Sequence changes in a minibinder and their predicted effects

The target was a regulator of ribonuclease activity B domain-containing protein from Gammaproteobacteria.

Target sequence: MKIITKRIAKDKETLAALKSRGDDEELVRIIDHSFVAEAHDALVPLADNLLHMGFSGVSIDKHPESDIFVLECTSFDCTEFHSVVKSSVLMALLAKTYTVKYEGWGCSVAKES

Starting binder sequence: EDIEAIARRVGREIFRELGGFNEDEVAEIEAAKSEEEFEARVEALARSYLRDGRLSAEAQRRFFRALPQ

This is the structural model for those sequences.
Amino acid sequence: MKIITKRIAKDKETLAALKSRGDDEELVRIIDHSFVAEAHDALVPLADNLLHMGFSGVSIDKHPESDIFVLECTSFDCTEFHSVVKSSVLMALLAKTYTVKYEGWGCSVAKES
Amino acid sequence: EDIEAIARRVGREIFRELGGFNEDEVAEIEAAKSEEEFEARVEALARSYLRDGRLSAEAQRRFFRALPQ
Repeated sequence: MKIITKRIAKDKETLAALKSRGDDEELVRIIDHSFVAEAHDALVPLADNLLHMGFSGVSIDKHPESDIFVLECTSFDCTEFHSVVKSSVLMALLAKTYTVKYEGWGCSVAKES
Repeated sequence: EDIEAIARRVGREIFRELGGFNEDEVAEIEAAKSEEEFEARVEALARSYLRDGRLSAEAQRRFFRALPQ
């Protein structure tokens, strides 16, 4: 399974897009993570683990336009390549552990004002 | 740039943080004969630690940062 290499490739695309818009990778910002499953109860054990790990903003909601459920949480981190890849690969492994899908992460562009 | 080399580096860092100083687990992962086998061993180790909720508080802080109050 190439879960690590697939995640890194997606992270490189996201980081390139942020950088092209002027993102300062050293600044700490809010990073949003999302996971999906076809059943609410499939996400509950993962949500408990995320709370145990200290994440905030953990919530499960039904997607408004489909029959899927979305688990979201937030972290606070920079967008430096190594930091992003370590956290996103861990999230992808968590999702695989609970047999759900990690949809990825996102954030706003951060610049000094 | 070699994405598979990056994946090896990231995989080693993850297993080190998940396994602490368990030398047997580190040796098992590093004994992999191919990139596919290496990733499979990292996934198996991570699954064992994450399913059981055995992450140390220190490992959690290394992977994710909360804003100070």

All structures, and the effect of every mutation, were inferred from computational predictions rather than measured.

Trial 1 made L50F in binder helix 3, and predicted binding surpassed that of the starting design. Leu50 had rested against target Leu90, Leu93 and Leu94, with a backbone hydrogen bond to Asn49. Phenylalanine kept these contacts and reached target Thr97, so its ring probably covered this largely nonpolar surface more fully. The variant became the template, the best design so far, on which further mutations were made.

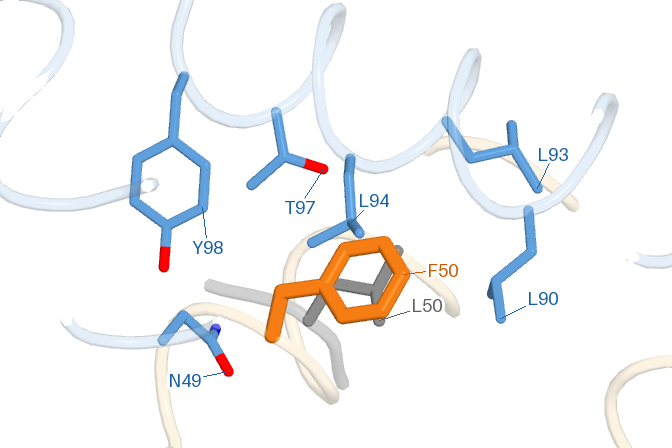
L50F (old side chain gray, new orange) is shown with target Asn49, Leu90, Leu93, Leu94, Thr97 and Tyr98 (blue). These views use one predicted model apiece and draw its polar contacts as dashes; the discussion ignores those that don't recur across predictions.

In trial 2, adding I3L and L67A was expected to make binding tighter. In helix 1, binder Leu3 stayed on target Thr5 and Ile8 and exchanged Ala9 for Lys12. Binder loop residue 67 touched target Phe76 before and after, now joined by binder Pro68. Neither mutation could be credited alone, and both entered the template.

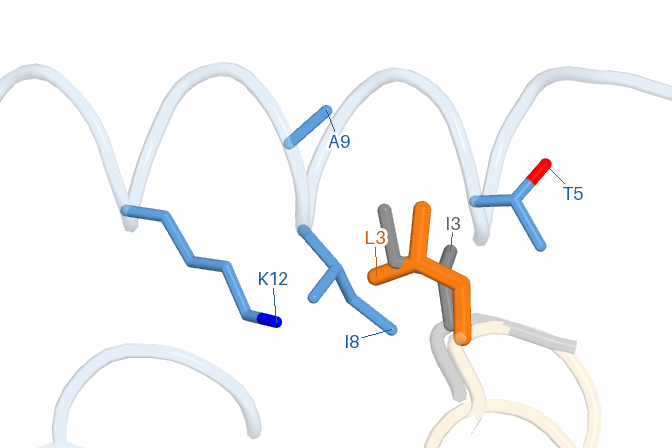
I3L is shown with target Thr5, Ile8, Ala9 and Lys12.

In trial 3, I14M and Q60V together enhanced predicted affinity. In helix 1, binder Met14 kept the isoleucine's contacts with target Val89 and Leu90 and added Leu93, plausibly because its flexible chain reached farther. In helix 4, binder Val60 lost target Gly54 but offered a nonpolar side chain to Met53 and Phe55. Either change might have helped, and both were carried forward.

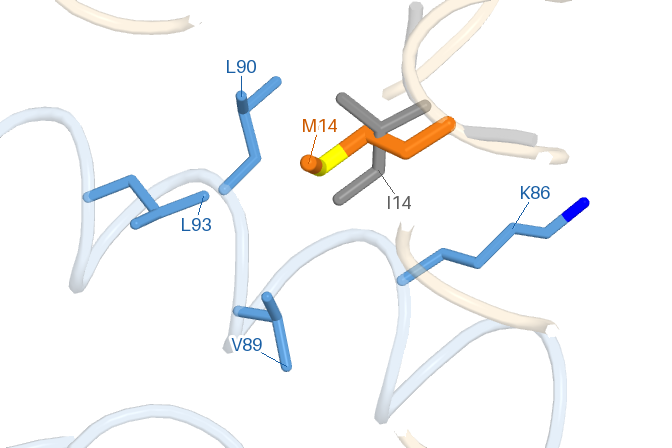
I14M is shown with target Lys86, Val89, Leu90 and Leu93.

Trial 4 indicated that if F15V and F64L were made, binding would probably be greatly improved. Binder position 15, in helix 1, had no lasting target contact in either form. In helix 4, Phe64 had lain against target Phe55, Ser87, Leu90 and Met91. Leucine gave up Phe55 and Met91 and gained Lys86, perhaps settling more easily against the target helix. Both mutations joined the template.

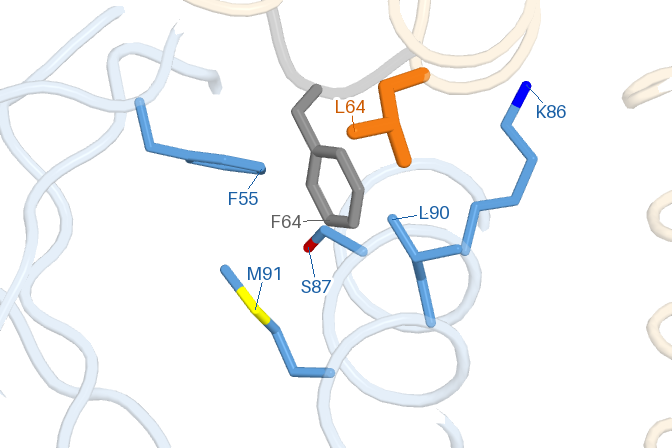
F64L is shown with target Phe55, Lys86, Ser87, Leu90 and Met91.

In trial 5, the I6L and E35Q variant was expected to bind about as tightly as the template. Binder Leu6, in helix 1, met target Ile8 and Phe81 just as isoleucine had, suggesting that either shape served. In helix 3, Gln35 leaned on target Lys2, which glutamate had only grazed. Neither mutation was kept.

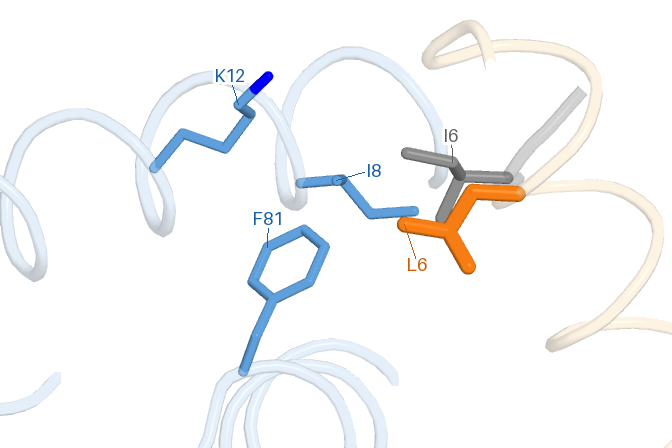
I6L is shown with target Ile8, Lys12 and Phe81.

In trial 6, predicted binding by the A31S and L55V variant resembled that of the template. Binder position 31, in helix 2, stayed off the interface. Binder loop residue Leu55 had touched target His52 and Met53, while valine kept Met53 and met His52 through a backbone hydrogen bond. The exchange seemed even, and the template stood.

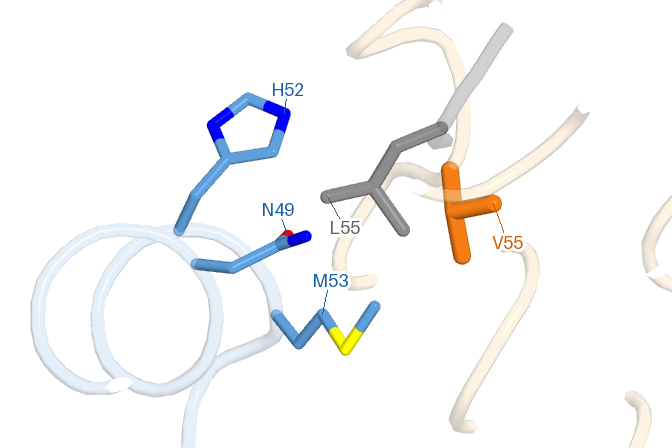
L55V is shown with target Asn49, His52 and Met53.

In trial 7, adding G11I and E28A was predicted to make binding weaker. Binder Gly11, in helix 1, had no stable target contact, and isoleucine merely brushed target Val89. Position 28, in helix 2, made no lasting contact either way. Binder Ala7 lost target Ile4 and Thr5, so the added bulk may have displaced helix 1, although E28A could also have been responsible. Both were dropped.

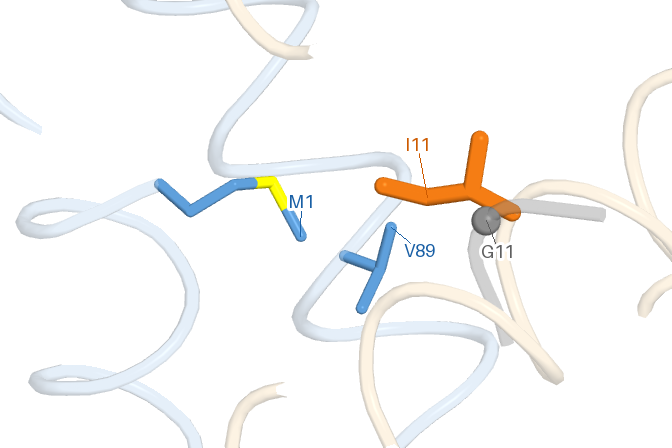
G11I is shown with target Met1 and Val89.

In trial 8, L64F sharply reduced predicted affinity. The restored phenylalanine regained target Phe55, kept Ser87 and Leu90, and lost Lys86. Because binder Val15 remained, this reversal isolated position 64 and pointed to leucine as a major source of the gain in trial 4. The ring apparently fitted this site less well, and Leu64 stayed.

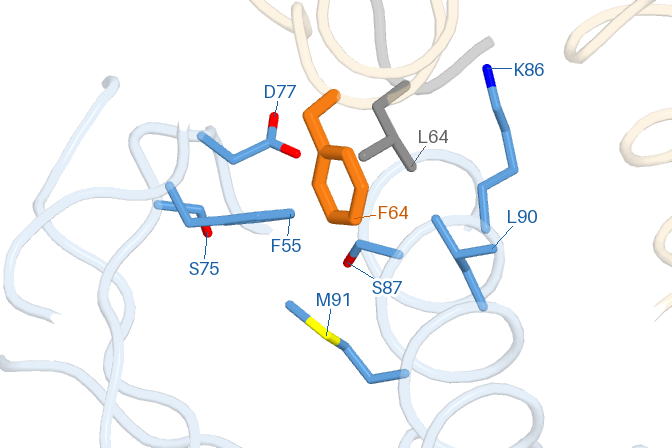
L64F is shown with target residues including Phe55, Lys86, Ser87, Leu90 and Met91.

Trial 9 indicated that if R47A were made, binding would probably be much the same. In binder helix 3, alanine still touched target Thr97 as arginine had, so the long, charged side chain seemed dispensable. The template was unchanged.

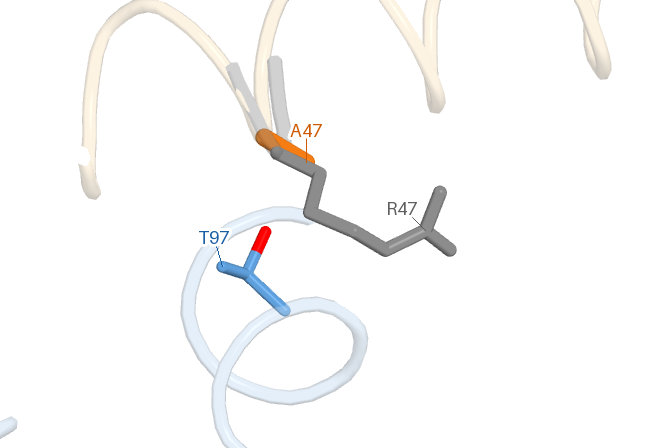
R47A is shown with target Thr97.

In trial 10, the S56T variant was expected to bind about as tightly as the template. Neither serine nor threonine at this binder loop position held a contact with the target, leaving the extra methyl group little to do. It was not adopted.

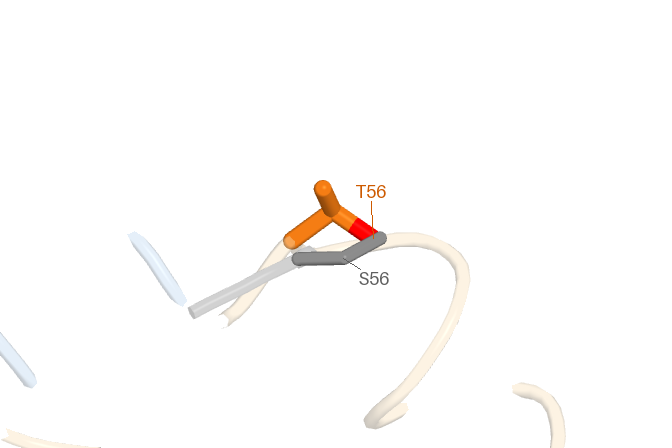
S56T is shown with no target residue near enough to draw.

In trial 11, modelled binding with R47A and L55V together resembled that of the template. Binder Ala47 retained target Thr97, while Val55 retained target Met53 but lost His52. Shortening both side chains appeared tolerable but brought no advantage, so neither was kept.

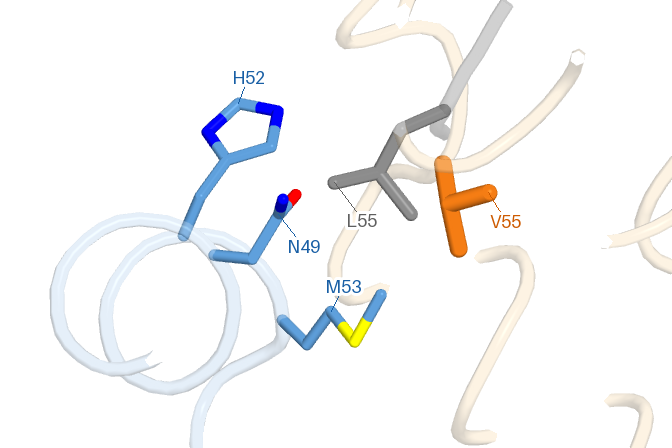
L55V is shown beside target Asn49, His52 and Met53.

In trial 12, adding L55V and R65A was predicted to make little difference to binding. Binder Val55 again touched target Met53 and formed a backbone hydrogen bond with His52. Binder loop position 65 had no persistent target partner as arginine or alanine, which fitted the outcome. The template stood.

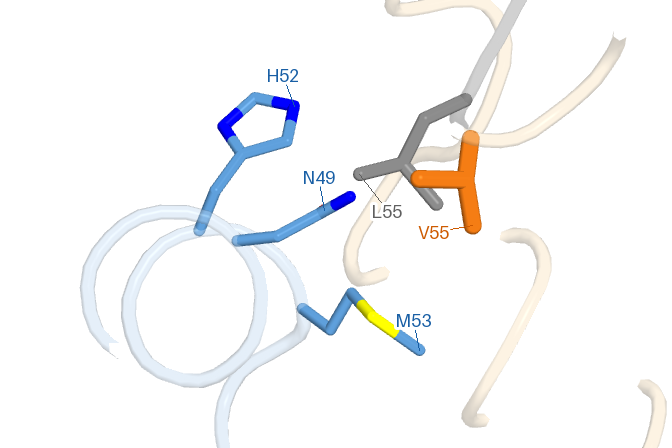
L55V is shown near target Asn49, His52 and Met53.

In trial 13, E13V and F63I reduced predicted affinity. Binder Glu13, in helix 1, had made a hydrogen bond to target His82 and a salt bridge to Lys86, and valine could make neither. In helix 4, Ile63 preserved the phenylalanine's packing and backbone hydrogen bond with target Lys86. Losing the carboxylate was the more visible explanation, though the two mutations were not separated. Both were discarded.

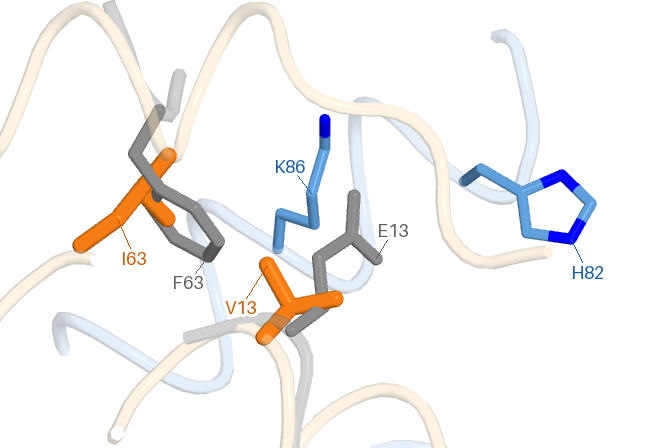
F63I and E13V are shown with target His82 and Lys86.

Trial 14 indicated that with V26I and E35V, binding would probably be about the same. Binder position 26, in helix 2, remained away from the target, and Val35 rested on target Lys2, which glutamate had scarcely reached. The salt bridge from binder Glu13 to target Lys86 disappeared without evident cost, a caution against blaming trial 13 on that bridge alone. Neither mutation was kept.

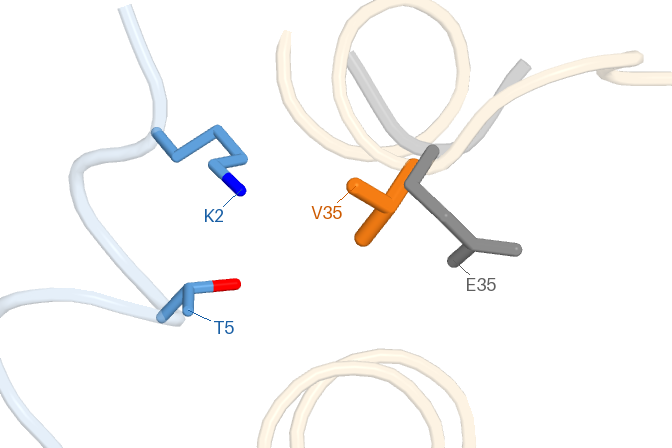
E35V is shown with target Lys2 and Thr5.

In trial 15, predicted binding by the E1Q and E43R variant trailed far behind that of the template. At the binder's N-terminus, Gln1 turned a glancing contact with target Lys12 into packing and a hydrogen bond. In helix 3, Glu43 had lain against target Ile3, Leu93 and Lys96, but arginine kept only Lys96. Lost packing and a positive charge beside a lysine were plausible causes, although E43R was not tested alone. Both were rejected.

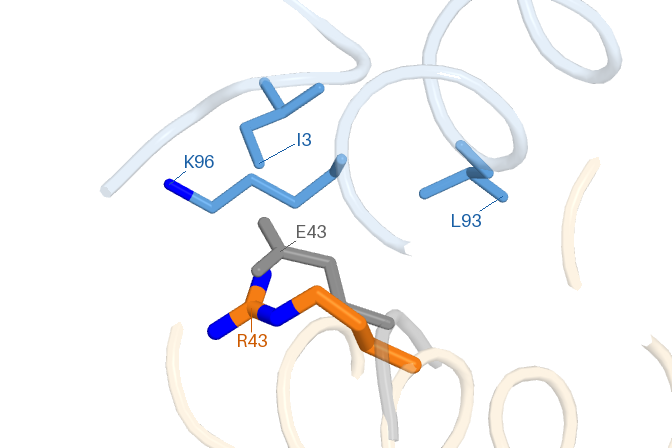
E43R is shown with target Ile3, Leu93 and Lys96.

In trial 16, adding M14Y and R51H was expected to weaken binding. Binder Tyr14 kept target Val89, Leu90 and Leu93 and added hydrogen bonds to the backbone of Lys86 and Leu90. In helix 3, His51 kept target Thr97 but lost Tyr98. Binder Leu3 also left target Thr5 and Ile8. The rigid tyrosine may have shifted helix 1, or histidine may have been too short. Despite the new hydrogen bonds, the pair was dropped.

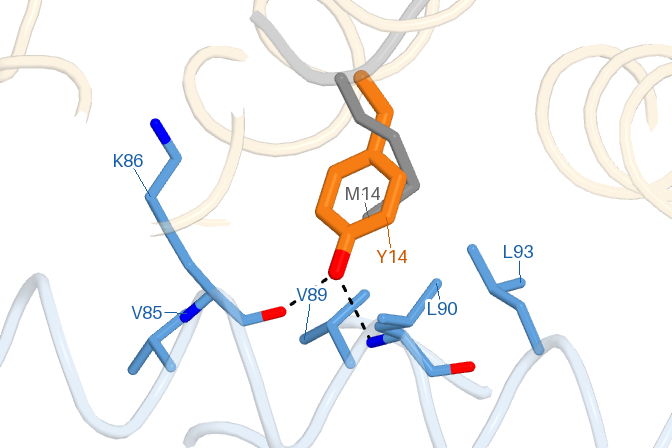
M14Y is shown with target Val85, Lys86, Val89, Leu90 and Leu93.

In trial 17, E35V alone was roughly neutral for predicted affinity. Valine, like glutamate, only skimmed target Lys2. Together with trials 5 and 14, this suggested that binder position 35 lay at the rim, where its charge mattered little. The template stood.

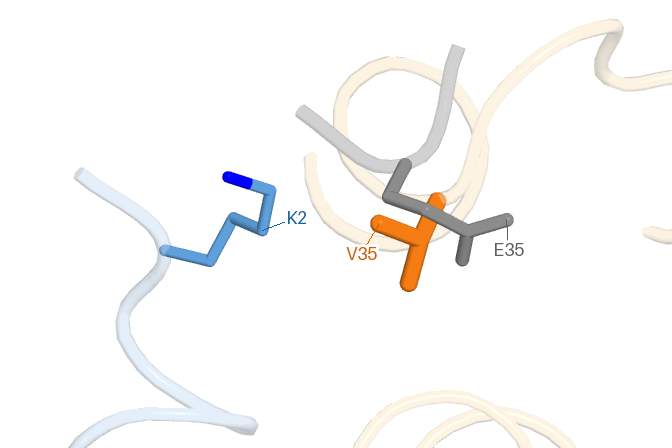
E35V is shown with target Lys2.

Trial 18 indicated that if L18Y and V42R were made, binding would probably be severely compromised. In helix 1, binder Tyr18 lost the leucine's faint contact with target Leu90. In helix 3, Val42 had sat against target Ile4, which arginine hardly touched. A long, charged side chain probably suited that nonpolar spot poorly, but the tyrosine could have contributed too. Neither was retained.

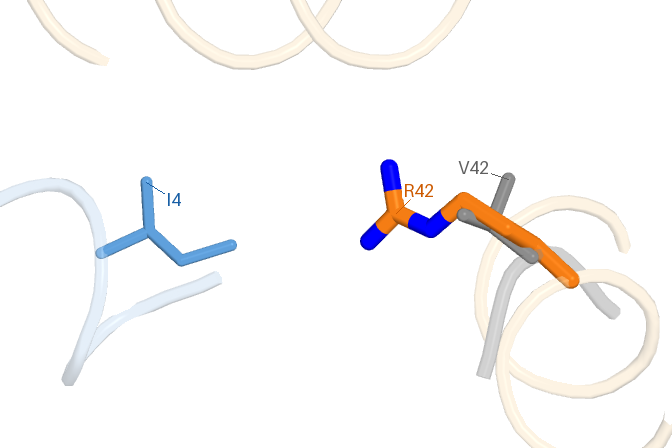
V42R is shown with target Ile4, with the old binder laid onto the new pose.

In trial 19, the L3V variant was expected to bind about as tightly as the template. Binder Leu3 touched target Thr5, Ile8, Ala9 and Lys12 in this template, and valine kept all but Ala9. The smaller aliphatic side chain seemed sufficient, but it offered no gain and was not adopted.

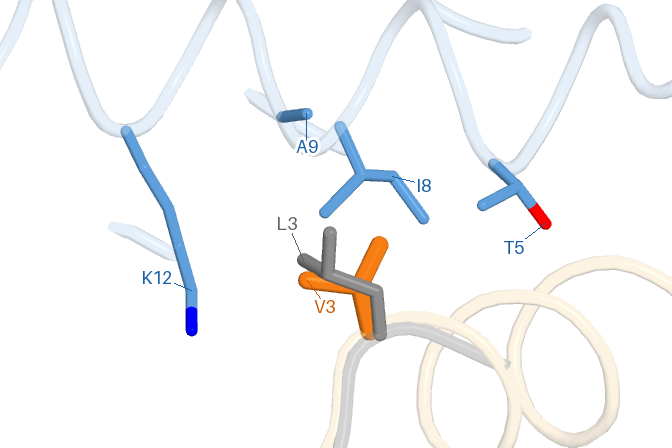
L3V is shown with target Thr5, Ile8, Ala9 and Lys12.

The best design overall was the template from trial 4, carrying I3L, I14M, F15V, L50F, Q60V, F64L and L67A. Its predicted binding was far better than that of the start, and its interface was modelled with confidence.

Final binder sequence: EDLEAIARRVGREMVRELGGFNEDEVAEIEAAKSEEEFEARVEALARSYFRDGRLSAEAVRRFLRAAPQ

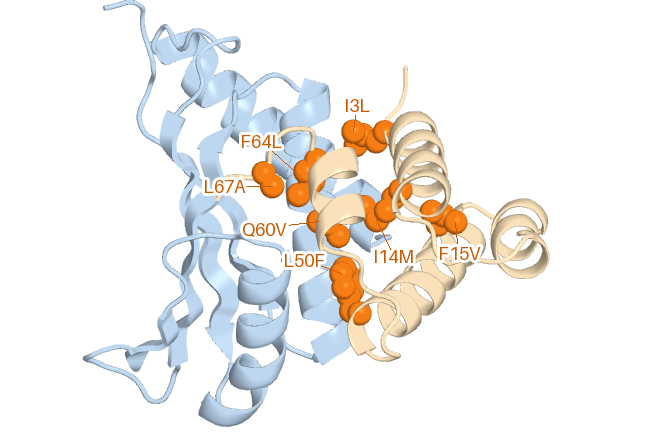
The final complex is shown with the target pale blue, the binder pale orange and the side chains that differ from the start as orange spheres.

The predictions favored a binder that covered the target helix bearing Val85, Val89, Leu90, Leu93 and Leu94 with nonpolar side chains, supplied by binder Val10, Met14, Ala46, Phe50 and Leu64. The preferred size depended on the site: single mutations favored phenylalanine over leucine at position 50 and, strongly, leucine over phenylalanine at 64. Methionine at 14 and valine at 60, the latter on target Met53, were supported only as a pair. Aliphatic binder residues at 3, 6, 7 and 42 covered the target's N-terminal helix around Ile4 and Ile8. Acidic binder residues bordered these patches, with Glu4 at target Lys2, Glu13 at His82 and Lys86, Glu39 at the backbone of Ile3 through Thr5, and Glu43 beside Lys96.

The mutations tried at binder positions 6, 26, 31, 35, 47, 55, 56 and 65 made little predicted difference. The predictions most clearly disfavored phenylalanine at 64. With the caution due to paired mutations, they also argued against arginine at 42 or 43, added bulk at 11, tyrosine at 14 and removal of the carboxylate at 13.